# A nanobody against a MoaD/ThiS family protein

The starting design is a nanobody (VHH) of 117 residues that lies against the strands and C-terminal tail of its target, a MoaD/ThiS family protein from Myxococcia.

Target: MCWQTWRTILKVKASFFGPIKRPWPEQSRQLEVGEGCTVEQLLSGLGYSPQDMRRVAVVRNGKRASLGTGLEEGDDLRFVLLAGGG

Starting design: EVQLVESGGGLVQTGGSLRLSCTASGSTSDILLMGWYRQVPGTQYELVAGIFDDGDIRYEDSVKGRFTISRDNAKNTLYLQMNSLKPEDTGMYYCAGVSLRTLEFSWGQGTQVTVSS

Structure prediction before any mutation:
């Protein structure tokens, strides 16, 4: 469970970019997630469906990353929202 | 800063074809995505097709099999071949580039595609 507090806690920064509505008004937010969480699990906890995830590109620490990428302490995650509902 | 200039739009009958071009100039290094967006009546902007820095290509579901995106790196030009056009494809088409470093979008001024019955 990515968002459970009983696991070792990692601090990551999540920022959202693109012409699509962000999950928050601010562009960036620091998040606390459990050890062993993937990018996909983080997005799922933010309310993104599998269909939504097909429309997101992920840049981790300056390099494009996959949804299956495991999160690490201090990760800088940048999400490019490529498309959305009309 | 990247500057983008689109061309190739126009009026075409259902079933016809158009080829859009987008020439990039300025600082073209470190681009995450080069692609085509469209605004159609009653919808938000959507990514029609894009080429990522690693060569990954994505298409919007409704254009798969009909549209082909390609790039000529020597000419800094992105192409969108649009075949089997439908009235639903009518809209303003924009070339866009996304910086890998800043994730800022650069947009062209757009080119109109109109598909008549």
């Amino acid at each position: 469970m990515c968002w459970q507090t009983w696991r070792t806690i990692l601090k990551v920064k999540a920022s959202f970019f693109g012409p699509i509505k962000r999950p928050w008004p601010e562009q960036s937010r620091q998040l606390e997630v459990g050890e062993g969480c993937t990018v996909e699990q983080l997005l799922s906890g933010l309310g993104y469906s599998p269909q939504d995830m097909r429309r997101v590109a992920v840049v981790r620490n300056g390099k494009r990353a996959s949804l299956g990428t495991g999160l690490e302490e201090g990760d800088d995650l940048r999400f490019v929202l490529l498309a959305g509902g009309g | 800063e990247v500057q983008l200039v689109e061309s190739g739009g126009g009026l075409v009958q259902t079933g016809g074809s158009l080829r859009l071009s987008c020439t990039a100039s300025g600082s073209t290094s470190d681009i995450l995505l080069m692609g085509w967006y469209r605004q159609v009546p009653g919808t938000q902007y959507e990514l029609v097709a894009g080429i990522f820095d690693d060569g990954d290509i994505r298409y919007e579901d409704s254009v798969k099999g009909r549209f082909t995106i390609s790039r000529d790196n020597a000419k800094n030009t992105l192409y969108l071949q649009m075949n089997s056009l439908k009235p639903e494809d009518t809209g303003m088409y924009y070339c866009a580039g996304v910086s890998l470093r800043t994730l800022e979008f650069s947009w062209g001024q757009g080119t109109q595609v109109t598909v008549s019955s």

Residues are numbered sequentially along each chain, not by an antibody scheme. The binder's CDR2 gathers around target Arg64, which forms salt bridges with binder Asp54 and Asp56 and rests against binder Phe52. Leu32 of CDR1 touches the same arginine and target Val59. CDR3 lays Leu100, Leu103 and Phe105 over a largely nonpolar surface that includes target Phe17, Val59 and Val80, while framework residues Tyr37 and Leu47 meet Leu82 in the target's tail.

All structures and changes in binding described here are computed, and none has been measured. Each trial mutates the parent, the best design up to that point.

## Trial 1: F52Y/D54A

F52Y/D54A is predicted to bind far worse than the parent. Tyrosine adds a hydroxyl to the ring that lies against target Ala57 and Arg64, and alanine removes a carboxylate paired with that arginine. The variant cannot be placed reliably on the target. The missing charge is a plausible cause, though the mutations are not separated here.

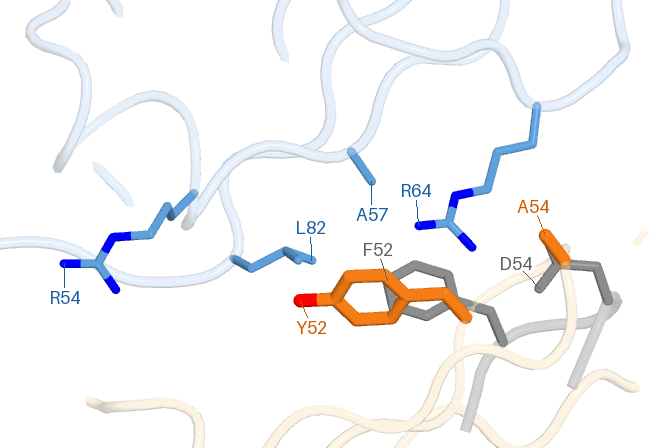
F52Y/D54A laid onto the parent's pose, with old side chains gray, new ones orange, and target Arg54, Ala57, Arg64 and Leu82 blue. Each close-up shows one of several predicted models, with close polar atoms joined by dashes; the description keeps to bonds found in a majority of the models.

## Trial 2: D54I

On its own, D54I is computed to be unfavorable. Binder Asp54 pairs with the positive guanidinium of target Arg64, whereas isoleucine offers neither a charge nor a hydrogen-bond acceptor. No dependable pose emerges, but the result suggests that this site needs a polar partner for the arginine.

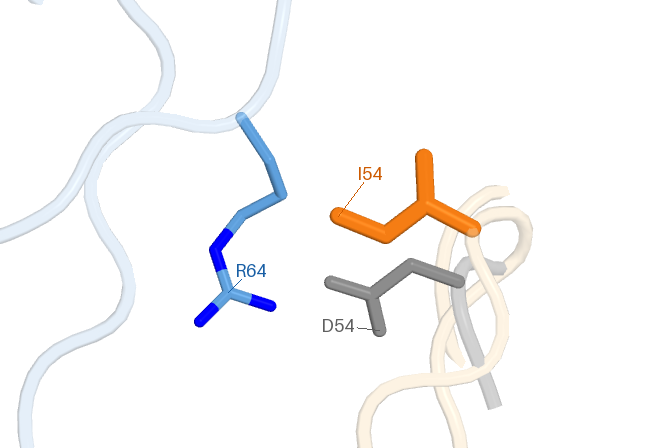
D54I beside target Arg64.

## Trial 3: D56G/L103F

The D56G/L103F variant is predicted to bind worse. Glycine removes the other carboxylate bridging to target Arg64 and may loosen CDR2. Phenylalanine puts a broad ring where binder Leu103 fits among target Phe17, Arg78 and Val80. The new contacts are uncertain, and either mutation could be responsible.

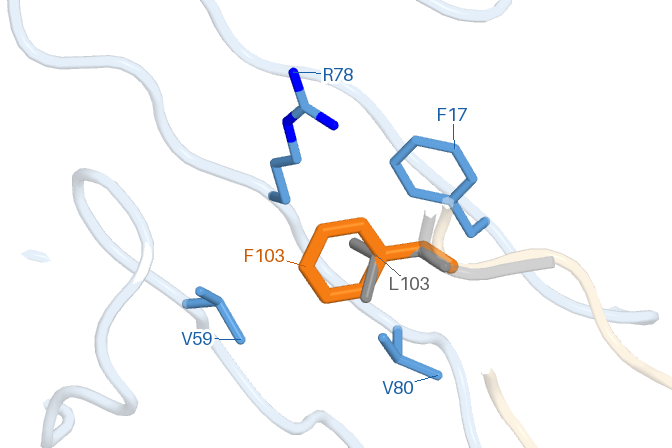
L103F with target Phe17, Val59, Arg78 and Val80.

## Trial 4: F52A/D56S/L103Q

Together, F52A/D56S/L103Q are predicted to be severely damaging. The binder gives up both an aromatic ring and a negative charge beside target Arg64, and a polar amide replaces the leucine against target Phe17 and Val80. No trustworthy arrangement is found, perhaps because separate parts of the interface are disturbed at once.

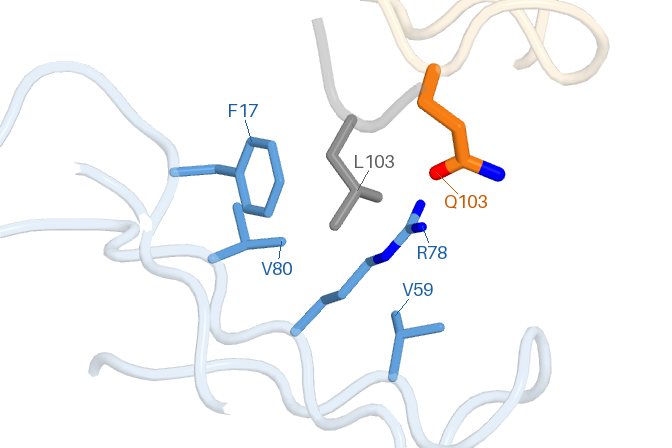
L103Q laid onto the parent's pose, near target Phe17, Val59, Arg78 and Val80.

## Trial 5: R101K

R101K is predicted to be tolerated, with essentially no change, and the parent is retained. Binder Arg101 hydrogen-bonds to target Arg78 through its backbone, and Lys101 does the same. A main-chain bond can survive a conservative exchange of side chains, which probably explains the neutral result.

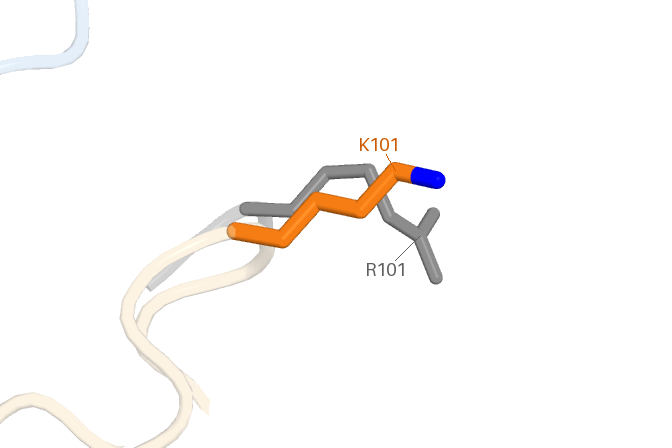
R101K, with no target residue near enough to be drawn.

## Trial 6: L32F

With L32F the design is predicted to bind better, and it becomes the parent. Binder Leu32 touches target Val59 and Arg64, while Phe32 keeps only the valine. Elsewhere, binder Tyr37, Tyr45 and Trp107 gain packing against target Pro19. Aromatic rings suit the nonpolar face of proline, so the benefit may come from a shift in how the nanobody sits.

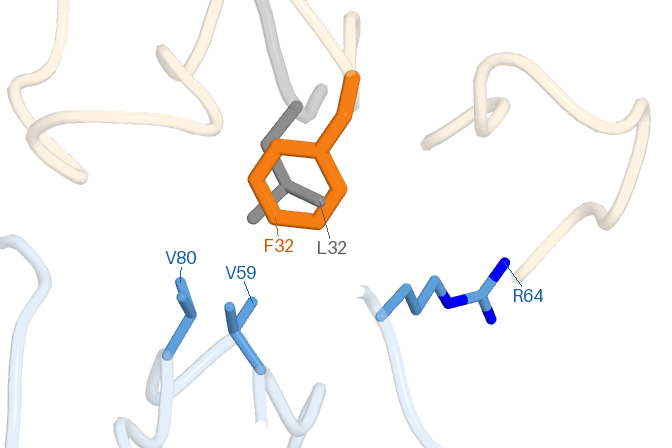
L32F with target Val59, Arg64 and Val80.

## Trial 7: F52W

F52W is computed to be unfavorable. Binder Phe52 covers target Ala57 and Arg64, but Trp52 holds only the arginine. Binder Arg58 also loses a hydrogen bond to the backbone of target Val56, and binder Tyr45 leaves target Pro19. New packing by binder Leu33 on target Leu82, and by binder Val98 on target Val80, does not make up the difference. The indole may be too bulky for this site.

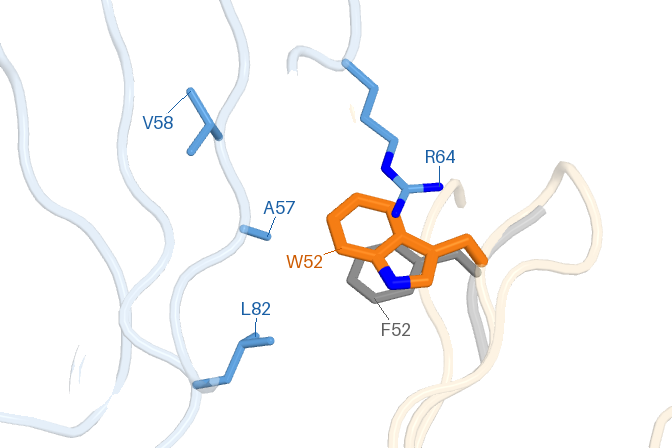
F52W among target Ala57, Val58, Arg64 and Leu82.

## Trial 8: F32P

The F32P variant is predicted to bind much worse. Proline removes the ring lying against target Val59, takes away a backbone NH and constrains CDR1. Without a reliable model of the complex, lost packing cannot be distinguished from a distorted loop.

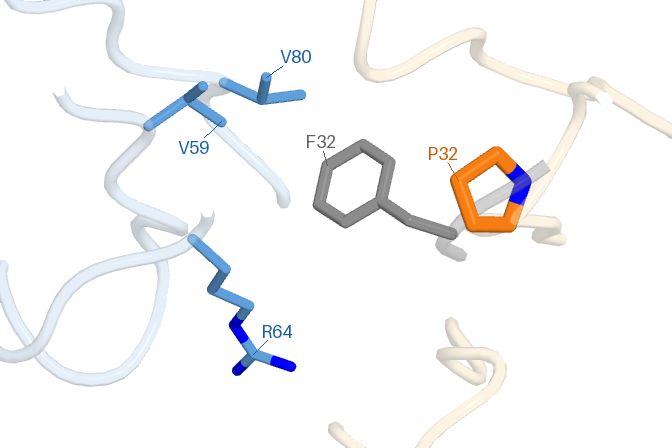
F32P with target Val59, Arg64 and Val80.

## Trial 9: D54I/L100F/F105Y

D54I/L100F/F105Y is computed to be strongly unfavorable. It removes a salt bridge to target Arg64, enlarges the side chain on target Val59, and adds a hydroxyl to the ring over target Gly18, Pro19 and Val80. How the variant sits is unresolved. D54I, unfavorable alone in trial 2, probably contributes, but the share of the CDR3 mutations is unknown.

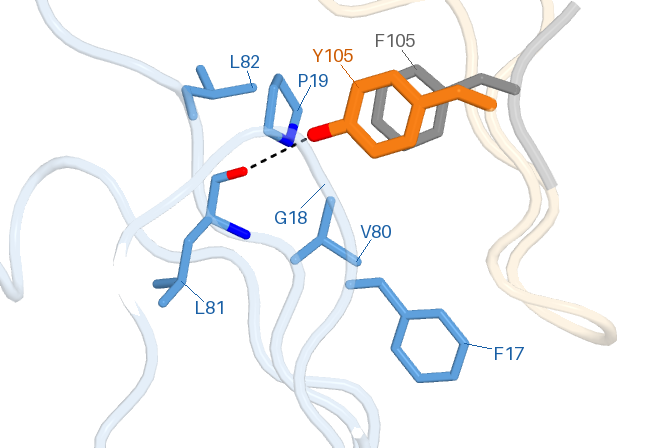
F105Y near target Phe17, Gly18, Pro19, Val80 and Leu82.

## Trial 10: F52Y/R58Y/V98I

F52Y/R58Y/V98I is predicted to be advantageous, and all three mutations pass into the new parent. Binder Arg58 hydrogen-bonds to the backbone of target Arg54 and Val56, but holds its positive charge close to target Arg64. Neutral Tyr58 instead lies against target Arg54 and Arg55 and hydrogen-bonds to the latter.

Binder Tyr52 preserves the packing on target Ala57 and Arg64, and binder position 98 has no steady contact before or after. Binder Phe32, Leu33 and Leu47 gain contact with target Ala57, Leu82 and Ala83, respectively, while binder Tyr45 loses target Pro19. Relief of charge repulsion is a reasonable explanation, although no variant isolates R58Y.

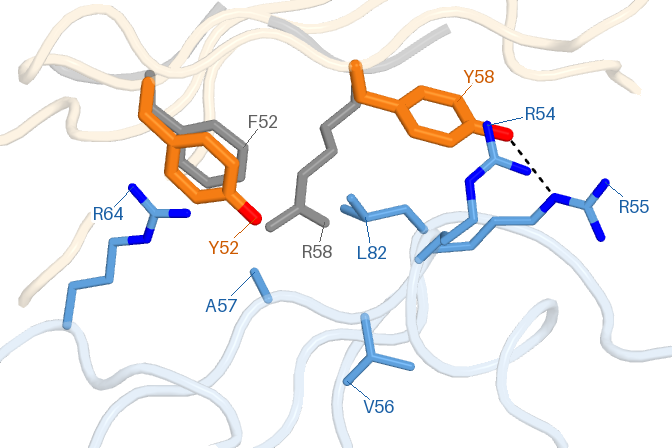
R58Y and F52Y with target Arg54, Arg55, Ala57, Arg64 and Leu82.

## Trial 11: L33M/L103Y/F105V

With L33M/L103Y/F105V, the nanobody is predicted to bind far worse. A flexible methionine replaces the leucine on target Leu82, a large phenol replaces the leucine among target Phe17, Arg78 and Val80, and a short valine replaces the ring over target Gly18, Pro19 and Val80. CDR3 may no longer match the surface, but there is no credible pose in which to check this.

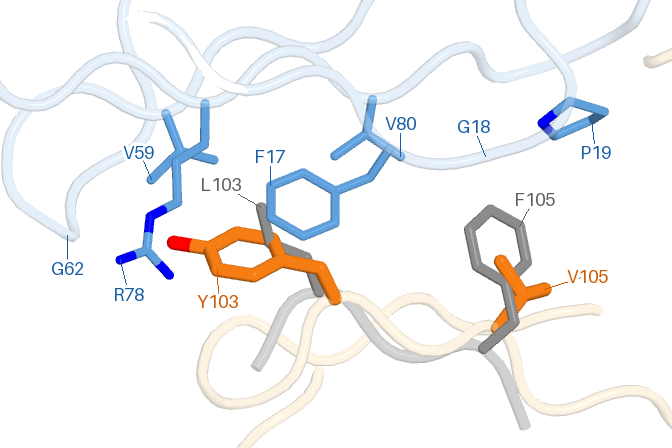
L103Y and F105V near target Phe17, Gly18, Pro19, Arg78 and Val80.

## Trial 12: R101Y/L103T/F105L

R101Y/L103T/F105L is predicted to be highly damaging. In this parent, binder Arg101 only grazes target Arg78, whereas binder Leu103 and Phe105 cover the nonpolar patch around target Val80. Threonine and leucine each offer less hydrophobic surface than the residue they replace. That is a likely cost, though the variant's own contacts cannot be established.

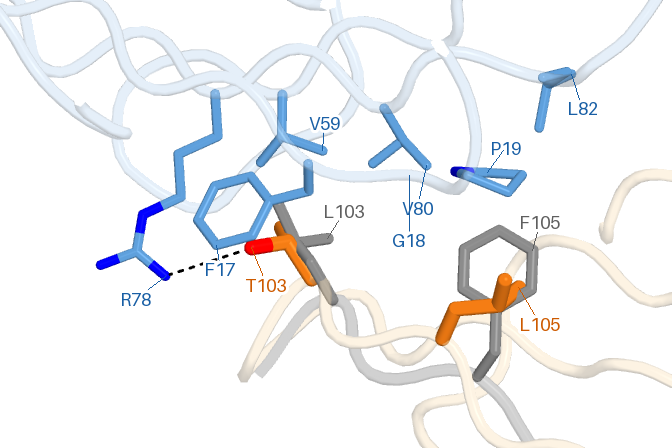
L103T and F105L near target Phe17, Pro19, Arg78, Val80 and Leu82.

## Trial 13: F32L/L33F

F32L/L33F is computed to be favorable and is carried forward as the parent. The restored binder Leu32 keeps target Val59 and trades target Ala57 for Arg64. Binder Phe33 meets target Leu82 as the leucine did, but with a broader face.

Binder Tyr52 now reaches target Leu82 too, and binder Tyr37 takes over from Leu47 against target Ala83, while binder Phe105 leaves target Pro19 and Val80. Closer enclosure of target Leu82 may explain the gain. Since F32L undoes an earlier improvement, L33F is the likelier contributor, but it is not tested alone.

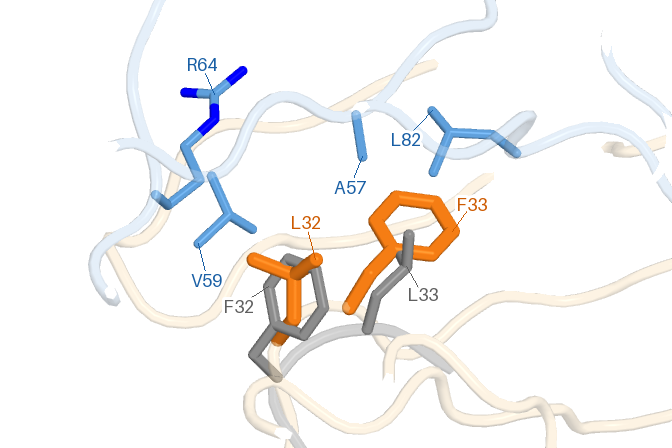
F32L/L33F with target Ala57, Val59, Arg64 and Leu82.

## Trial 14: D53N/S99L/F105H

The D53N/S99L/F105H variant is predicted to bind about as well as the parent, which stays in place. Before and after, binder position 53 only brushes target Arg64, and position 99 makes no lasting contact. Binder Phe105 rests on target Leu82, whereas His105 hydrogen-bonds to that residue's backbone and touches target Gly84. These new contacts may offset the lost packing and the loss of the backbone bond from binder Arg101 to target Arg78.

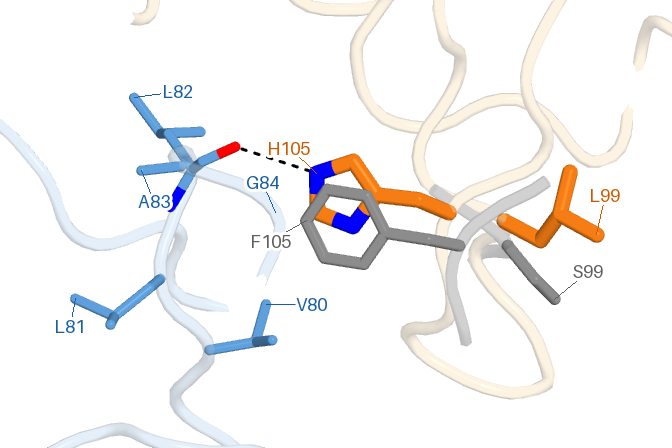
F105H and S99L beside the target segment from Val80 to Gly84.

## Trial 15: D54N/Y58W/L103I

D54N/Y58W/L103I is predicted to be very damaging. At binder position 54, the salt bridge to target Arg64 becomes a hydrogen bond from a neutral amide. Binder Trp58 bonds to the backbone of target Arg54 but lacks the tyrosine's packing on target Arg54 and Arg55 and its bond to the latter. Binder Ile103 keeps the leucine's partners, target Phe17, Arg78 and Val80.

Binder Ile98 and Phe105 gain target Val80, while binder Tyr37 and Asp56 lose packing on target Ala83 and Arg64, respectively. The contacts point toward CDR2 as the cause, although a cost from isoleucine's different branching cannot be excluded.

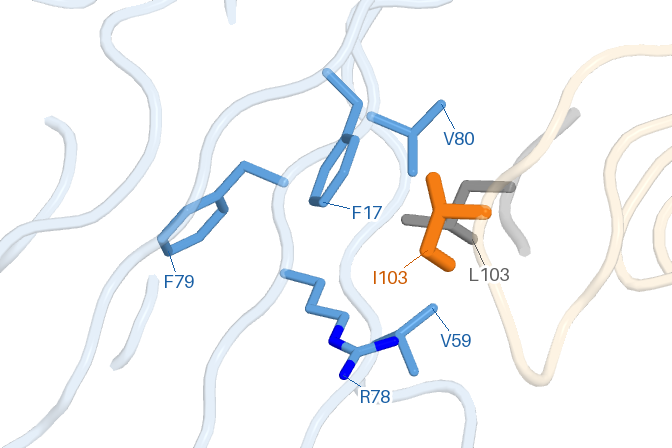
L103I with target Phe17, Val59, Arg78, Phe79 and Val80.

## Trial 16: Y52H/Y58K

Y52H/Y58K is computed to be markedly unfavorable. Binder His52 keeps the tyrosine's contacts with target Arg64 and Leu82 and adds a hydrogen bond to the arginine, but loses target Ala57. Binder Lys58 abandons target Arg54 and Arg55 for Leu82. The salt bridge from binder Glu60 to target Arg55 disappears, as does the packing of binder Asp56 on target Arg64. Returning a positive charge to this arginine-rich surface probably contributes.

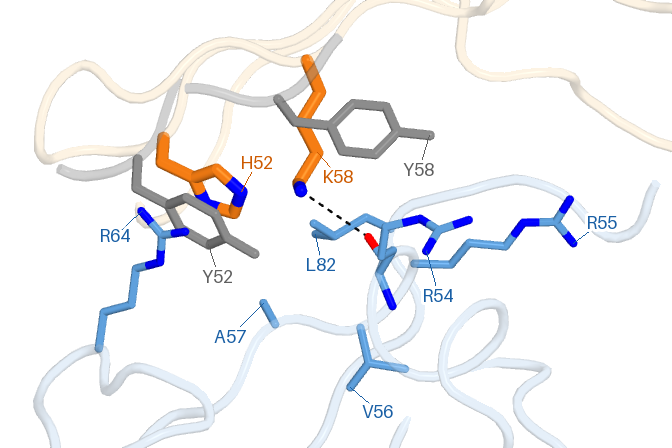
Y52H/Y58K with target Arg54, Arg55, Ala57, Arg64 and Leu82.

## The final design

The best design is the parent established in trial 13. It carries L33F/F52Y/R58Y/V98I and is predicted to bind far better than the starting design, with a confidently modelled interface.

Final design: EVQLVESGGGLVQTGGSLRLSCTASGSTSDILFMGWYRQVPGTQYELVAGIYDDGDIYYEDSVKGRFTISRDNAKNTLYLQMNSLKPEDTGMYYCAGISLRTLEFSWGQGTQVTVSS

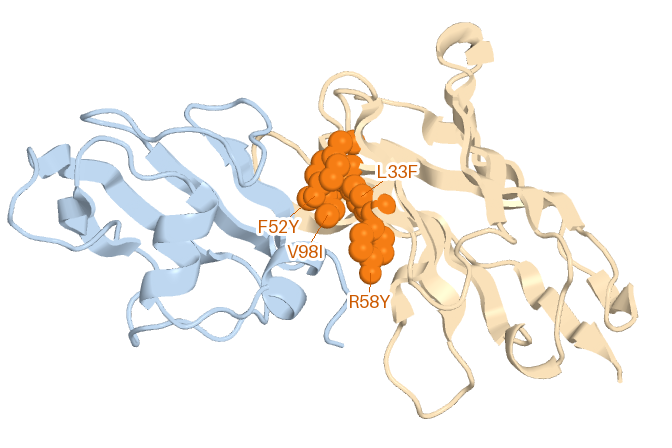
The final complex, with the target pale blue, the binder pale orange, and side chains that differ from the start as orange spheres.

## What the target wants from a binder

Against target Arg54, Arg55 and Arg64, the predictions favor acids and neutral aromatic rings. Binder Asp54 and Asp56 pair with target Arg64, binder Glu60 pairs with target Arg55, and binder Tyr58 lies along target Arg54 and Arg55. Binder position 52 does best with phenylalanine or tyrosine, which reach both target Ala57 and Arg64.

Around target Leu82 they favor a hydrophobic enclosure, built from binder Phe33, Tyr37, Leu47, Tyr52, Ile98 and Phe105, with Tyr37 also bonding to the target's backbone. On the strands, binder Leu32 and Leu100 cover target Val59, and binder Leu103 fits among target Phe17, Arg78 and Val80. Phenylalanine also serves at binder position 32, and the models tolerate Lys101 or the combination of Asn53, Leu99 and His105.

The predictions argue against removing the binder's acid at position 54, and against proline at 32 or tryptophan at 52. They also disfavor replacing binder Asp56 or Leu103 and placing a positive charge at 58, although that evidence comes only from combined mutations.